# A Nanobody at the Surface of Acyl Carrier Protein

Target, a bacterial acyl carrier protein: MVFERLREIISENMGMEKEEISLETSFEDLGLDSLDLVELVMNVEDAFGIEIEEGQNFNTVKDVVDYIQERI

Starting nanobody: EVQLVESGGGLVQAGGSLRLFCAASGFTVSDYIIAWLRQAPGKRREWVALIDAGGTTYYADSVKDRFTISRDNAKNTVSLQMNSLKPEDTAIYFCARFTANLGWLWGQGTQVTVSS

Computed backbone of the complex, before any changes:
Amino acid sequence: MVFERLREIISENMGMEKEEISLETSFEDLGLDSLDLVELVMNVEDAFGIEIEEGQNFNTVKDVVDYIQERI
Amino acid sequence: EVQLVESGGGLVQAGGSLRLFCAASGFTVSDYIIAWLRQAPGKRREWVALIDAGGTTYYADSVKDRFTISRDNAKNTVSLQMNSLKPEDTAIYFCARFTANLGWLWGQGTQVTVSS
Repeated sequence: MVFERLREIISENMGMEKEEISLETSFEDLGLDSLDLVELVMNVEDAFGIEIEEGQNFNTVKDVVDYIQERI
Repeated sequence: EVQLVESGGGLVQAGGSLRLFCAASGFTVSDYIIAWLRQAPGKRREWVALIDAGGTTYYADSVKDRFTISRDNAKNTVSLQMNSLKPEDTAIYFCARFTANLGWLWGQGTQVTVSS
């Protein structure tokens, strides 16, 4: 559930097909600029009702899924 | 100790101007994305303006051409010049640092009220 919702958010934010996004997808590979990053984080926070604390070390989509699941 | 402190909020008439300041301590503002966000009563917090480490600025469509984000490296501050203010700009304004690894450090907020 968290992954499918997160995948949808990334798809809309980046204009990617959902099928291109997997748990192993690297954020480095997505090529996000500063605005993309801020908007992605805010959209995730809004969708899941969380605040993402600084100091995280998110490398892959799975890392964010795991973070979200611990807080919902 | 890492901290952001906002100031400069207040009451202003529609069409007026106000300048907000964000003083950073414990880190250098030019190393991070620094943003201004706002939250109006009954609404979600929204980003308004941001400046990245390279000095590139971004604005929400609702404030473009009216608001200007600036960085003063000597004072280690970021400011938001708000011109042509409207009642819908009424909100608590937050200064925030965004990390490269996805996350925010928030200030306490400063109230801006625009009366008609």

The site on the target combined a largely nonpolar helical face (Ser34, Leu35, Leu37, Val38, Val41 and Met42) with a loop running from Ile52 to Phe58. It was also rich in acidic residues, among them Glu45, Asp46, Glu53 and Glu54. The nanobody met the helical face with its framework and all three CDR loops, and reached the target loop with CDR3.

Residues are numbered sequentially along each chain, not by an antibody scheme. All structures and binding effects here were computed rather than measured, and experiments might show otherwise.

## Round 1: W104S

Serine replaced Trp104 in the binder's CDR3, which had rested against target Val38 and Met42 and shared a backbone hydrogen bond with Ile52. The short version for W104S was likely better binding, and the variant became the running best.

Ser104 only grazed target Glu45, Ile52 and Glu54. Binder Leu50 gained contact with target Leu35, while binder Arg45 lost its salt bridge to target Glu51. Removing the bulky indole may have let the surfaces settle together more comfortably, though the contacts alone did not explain the gain.

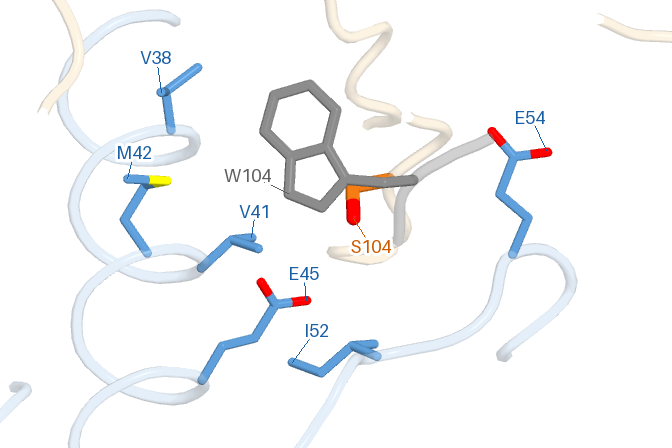
W104S, with the old side chain in gray, the new one in orange, and target Val38, Val41, Met42, Glu45, Ile52 and Glu54 in blue. In every panel, a dashed line is a polar contact in that particular model; the text counts only contacts that most of the models share.

## Round 2: Y58F

Binder Tyr58, in CDR2, lay against target Leu35, and phenylalanine removed only its hydroxyl. With Y58F made, binding was predicted to be comparable, so the running best stood.

The new ring kept the same contact, suggesting that the hydroxyl contributed little.

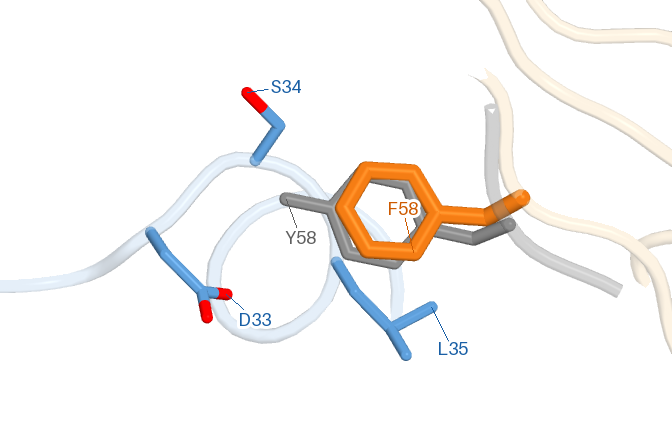
Y58F beside target Asp33, Ser34 and Leu35.

## Round 3: T99V

Thr99 in CDR3, which just brushed target Leu37, became valine, a nonpolar residue of similar shape. Given T99V, the model expected essentially unaltered binding, and threonine stayed.

Val99 leaned on target Glu54. A small nonpolar contact with a charged residue apparently offered no net advantage.

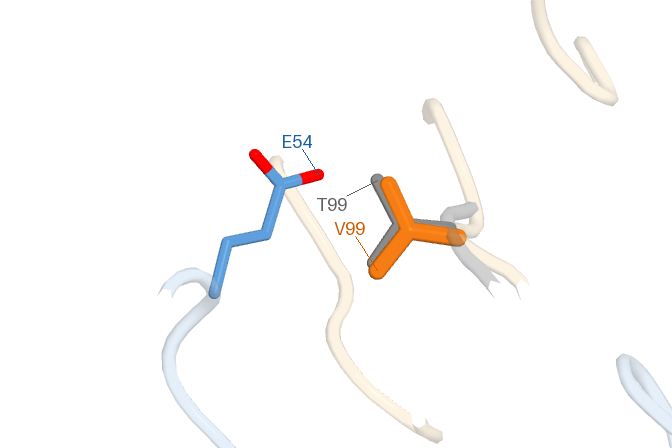
T99V beside target Glu54.

## Round 4: R97T

Threonine took the place of CDR3 Arg97, which had formed a salt bridge with target Glu54. What happened to predicted binding with R97T was that it went down, and the substitution was dropped.

Thr97 made no lasting contact with the target. The cost could have come from losing the charge, the long side chain or both, since this substitution removed them together.

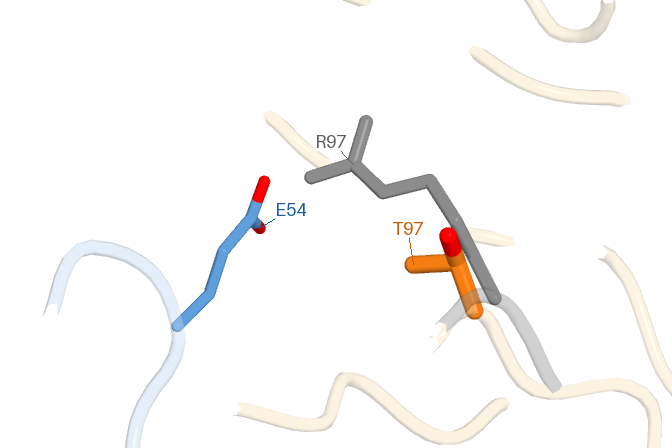
R97T with target Glu54.

## Round 5: R97L

The same binder arginine, paired with target Glu54, was next changed to leucine. Variant R97L was predicted to be affinity-preserving, and the running best kept Arg97.

Leu97 also lacked a stable target contact. Binder Trp106 picked up target Glu51, and binder Phe98 let go of target Leu37. The salt bridge thus seemed dispensable. Leucine, larger than threonine, may have supported the loop much as the aliphatic stem of arginine did.

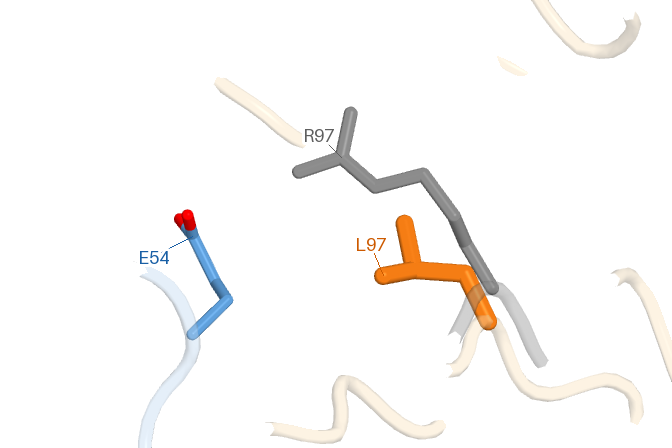
R97L with target Glu54.

## Round 6: F98D

Phe98 in CDR3, nestled among target Leu37, Val38, Val41 and Met42, was replaced by aspartate. In short, F98D meant much worse predicted binding, and it was discarded.

The variant could not be placed reliably on the target, so no new contacts could be assigned. The likely cause was the exchange of a broad nonpolar ring for a short carboxylate, which is costly to strip of water and would find no partner in this hydrophobic patch.

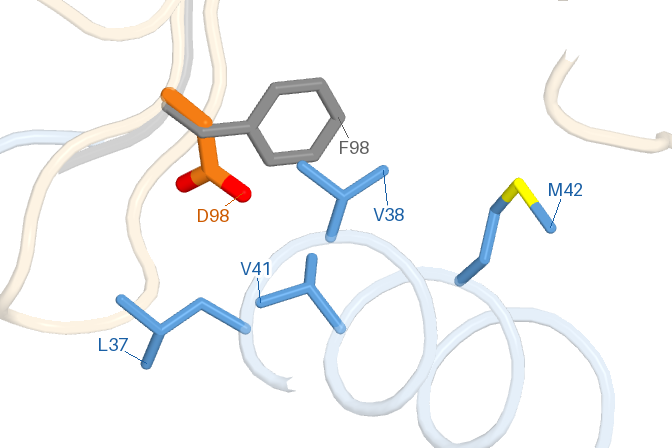
F98D with target Leu37, Val38, Val41 and Met42.

## Round 7: L102Q

Glutamine replaced CDR3 Leu102, which had been tucked against target Phe27, Val41 and Phe58. Once L102Q was made, modelled binding was poorer, and leucine was retained.

Gln102 lay against target Gln56 and hydrogen-bonded to the backbone of Gly55 and Gln56, while binder Asn101 lost its own hold on Gln56. The new polar contacts seemingly came at a neighbor's expense and did not repay the lost hydrophobic packing.

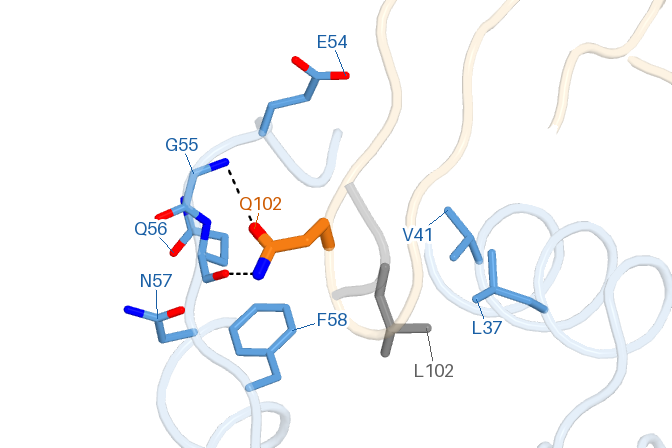
L102Q with target Leu37, Val41 and the loop from Glu54 to Phe58.

## Round 8: Y58H

Binder Tyr58, still resting on target Leu35, was exchanged for histidine. For Y58H the model expected about the same binding, leaving the running best unchanged.

The smaller, more polar imidazole also reached Leu35. Together with Y58F, this suggested that several kinds of flat ring could serve here.

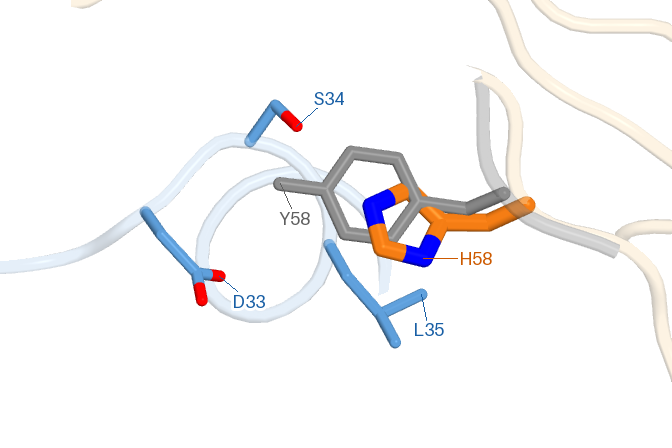
Y58H beside target Asp33, Ser34 and Leu35.

## Round 9: N101D

Asn101 in CDR3, which touched target Gln56 and hydrogen-bonded to its backbone, became aspartate. With N101D, predicted binding went up, and the substitution joined W104S in the running best.

Asp101 lay against target Glu54 and bonded to the backbone of Gly55 instead. An added negative charge might seem ill suited to an acidic target, but carboxylates are good acceptors for backbone amides, and that local fit may have outweighed the repulsion.

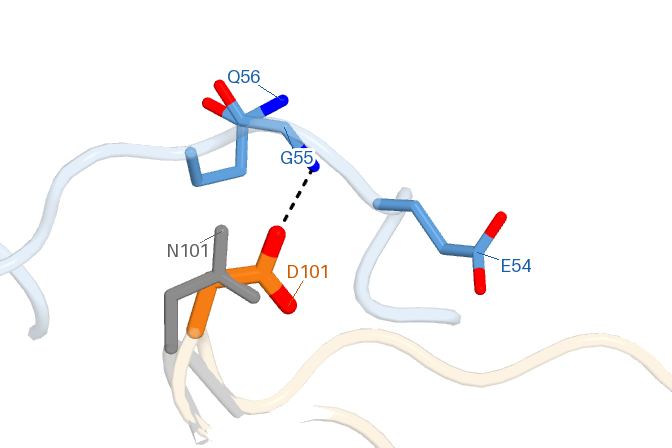
N101D with target Glu54, Gly55 and Gln56.

## Round 10: R97G

Glycine removed the side chain of binder Arg97, the salt-bridge partner of target Glu54. The prediction classed variant R97G as affinity-lowering, and it was not carried forward.

Gly97 held no persistent target contact. Binder Tyr32 gained a hydrogen bond to target Glu54, and binder Ile33 reached target Leu37. Binder Asp101 left target Glu54 and bonded to the backbone of Gln56. With leucine tolerated but neither threonine nor glycine, position 97 appeared to need bulk more than charge.

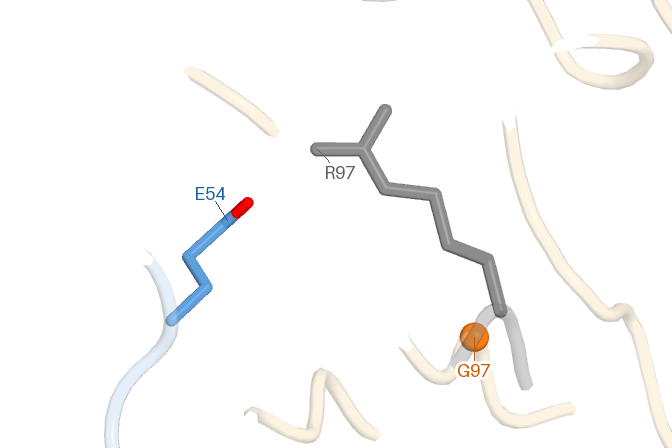
R97G with target Glu54.

## Round 11: T57I and A100D

Two binder substitutions came together: isoleucine for CDR2 Thr57, which had no regular target contact, and aspartate for CDR3 Ala100, which skimmed target Leu37. The short version for the pair was better predicted binding, and both entered the running best.

Ile57 still did not engage the target, and Asp100 touched Leu37 just as lightly as alanine had. The contacts left the gain unexplained, and neither substitution could be credited alone.

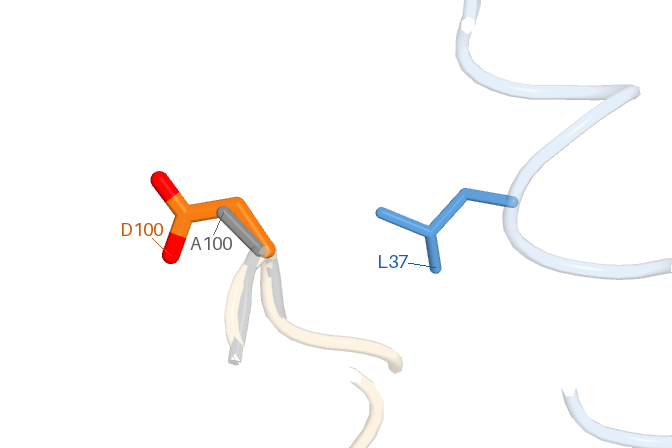
A100D beside target Leu37.

## Round 12: L102S and L105I

Within CDR3, serine replaced Leu102, which sat against target Phe27, Val41 and Phe58, and isoleucine replaced Leu105, which grazed target Glu54. With both made, binding was expected to be far poorer, and neither was kept.

Of the former partners at its position, Ser102 retained only Phe58, while Ile105 pressed closer to Glu54. Binder Asp101 gained packing against target Gly55, but binder Phe98 lost target Leu37, and binder Ser104 lost a backbone hydrogen bond it had by then formed with target Ile52. In light of L102Q, removal of Leu102 was the likelier cause, although this round did not separate the two.

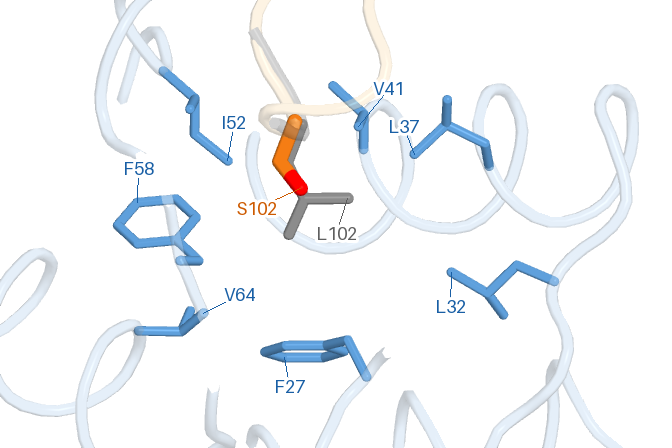
L102S with target Phe27, Leu32, Leu37, Val41, Ile52, Phe58 and Val64.

## Round 13: L105H

Binder Leu105, in marginal contact with target Glu54, was changed alone to histidine. Given L105H, the model anticipated little change in binding, and leucine remained.

His105 likewise only brushed Glu54, as might be expected of a tolerant position at the rim of the interface.

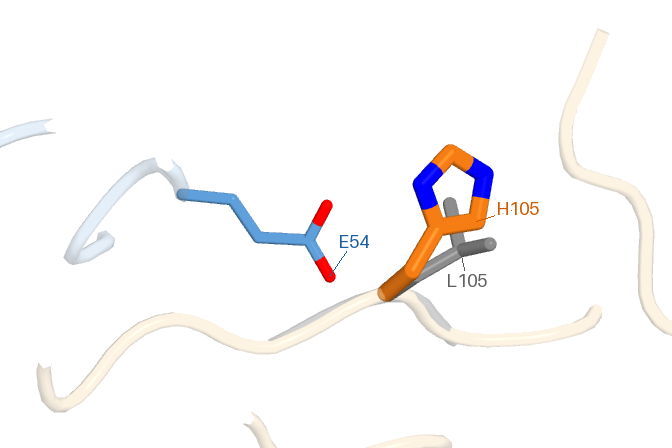
L105H beside target Glu54.

## Round 14: T99V

Valine again replaced binder Thr99, which now lightly touched target Leu37 and Glu54. Predicted binding stayed put with T99V, and so did the running best.

Val99 settled against Glu54 as before. Binder Asp101 added a hydrogen bond to the backbone of target Gln56, and binder Leu102 reached target Leu37. In both backgrounds, the choice between hydroxyl and methyl at position 99 seemed to matter little.

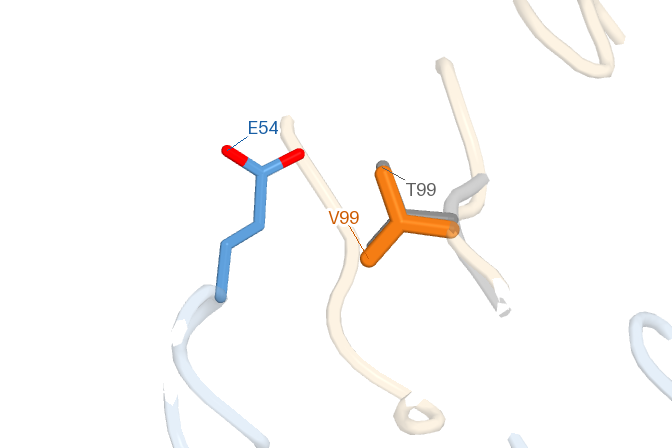
T99V with target Glu54.

## Round 15: G103Y

Tyrosine replaced CDR3 Gly103, which had made only glancing contact with target Ile52, Glu53 and Glu54. Variant G103Y was computed to be affinity-enhancing and became the running best.

Tyr103 lay across target Glu53 and Glu54, and binder framework residues Arg45 and Trp106 closed on target Met42. Binder Arg97 lost its salt bridge to target Glu54, binder Leu102 its contact with target Phe27, and binder Ser104 its backbone bond to target Ile52. The surface covered by the ring, together with the closer framework packing, probably outweighed these losses.

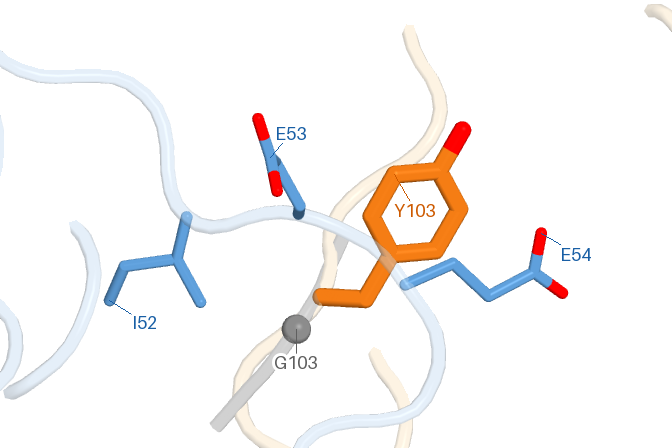
G103Y with target Ile52, Glu53 and Glu54.

## Round 16: I33Q

Ile33, in the binder's CDR1, rested on target Ser34 and was replaced by glutamine. In brief, I33Q gave far worse predicted binding, and isoleucine was kept.

Gln33 maintained the contact and added hydrogen bonds to the side chain and backbone of Ser34, which binder Leu50 now touched too. These bonds may have been too little to pay for burying a polar amide near the nonpolar helical face.

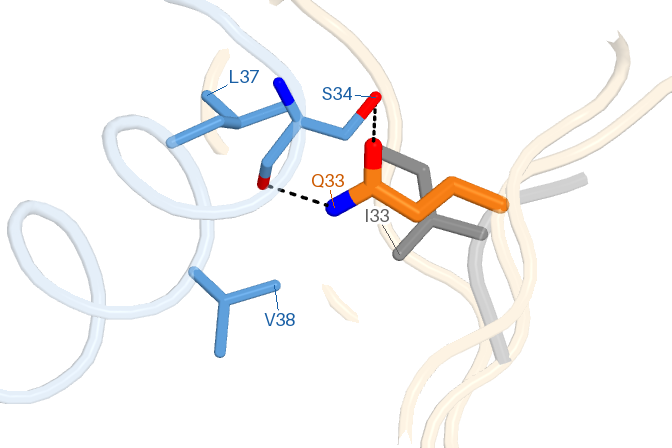
I33Q with target Ser34, Leu37 and Val38.

## Round 17: I33H

Histidine was then substituted for binder Ile33, against target Ser34. With I33H in place, binding was predicted to be much poorer, and the running best stood.

His33 still touched Ser34, as did binder Leu50. Binder Leu102 traded target Ile52 for Phe27 and Leu37, and binder Arg45 lost target Met42. Both replacements at position 33 pointed to a need for isoleucine's nonpolar character or branched shape, which the contact with a serine would not itself have suggested.

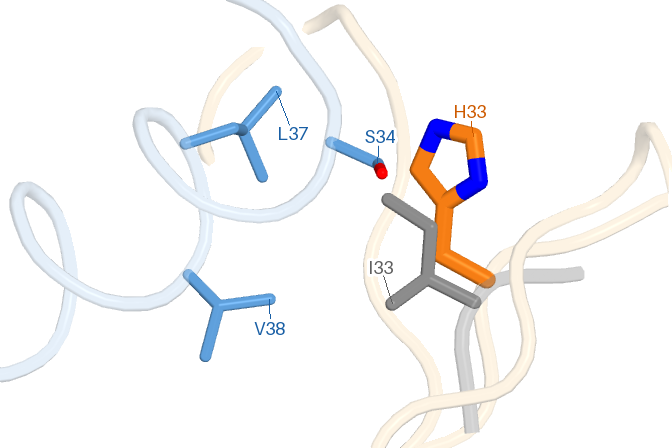
I33H with target Ser34, Leu37 and Val38.

## The resulting design

The best design overall carried T57I, A100D, N101D, G103Y and W104S. It was predicted to bind far better than the starting nanobody, and its interface was modelled with confidence.

Final sequence: EVQLVESGGGLVQAGGSLRLFCAASGFTVSDYIIAWLRQAPGKRREWVALIDAGGTIYYADSVKDRFTISRDNAKNTVSLQMNSLKPEDTAIYFCARFTDDLYSLWGQGTQVTVSS

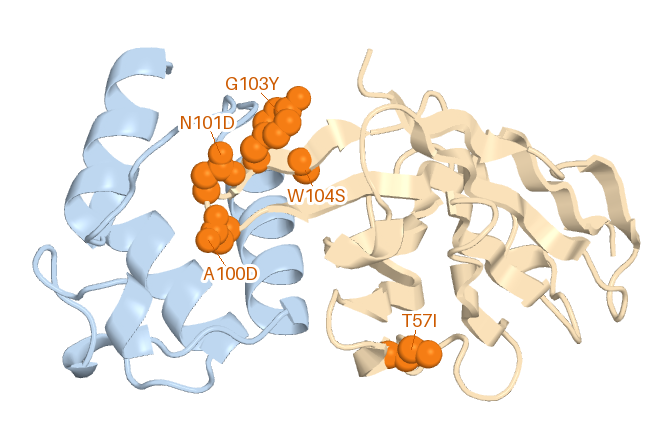
The whole final complex, with the target in pale blue, the binder in pale orange and the side chains that differ from the start as orange spheres.

## What this target wants from a binder

The predictions favored a hydrophobic center on the binder: aromatic Phe98 against target Leu37, Val38 and Val41, aliphatic Leu102 against target Val41, Ile52 and Phe58, and branched Ile33 beside target Ser34. Around it, binder Trp47, Leu50 and a ring at position 58 covered target Leu35, while binder Leu37, Arg45 and Trp106 met target Met42. Binder Asp52 hydrogen-bonded to target Ser34, and binder Arg45 paired with target Glu45 and Asp46. Of these surrounding positions, only 58 was varied.

Along the target loop, the predictions favored a carboxylate at binder position 101 for the backbone of target Gly55, a tyrosine at 103 over target Glu53 and Glu54, and serine rather than tryptophan at 104. Binder position 97 appeared to need a sizable side chain, not necessarily a charged one, whereas 58, 99 and 105 tolerated the single substitutions tried.

Above all, the predictions argued against polar or charged replacements at binder positions 33, 98 and 102, even where these brought new hydrogen bonds.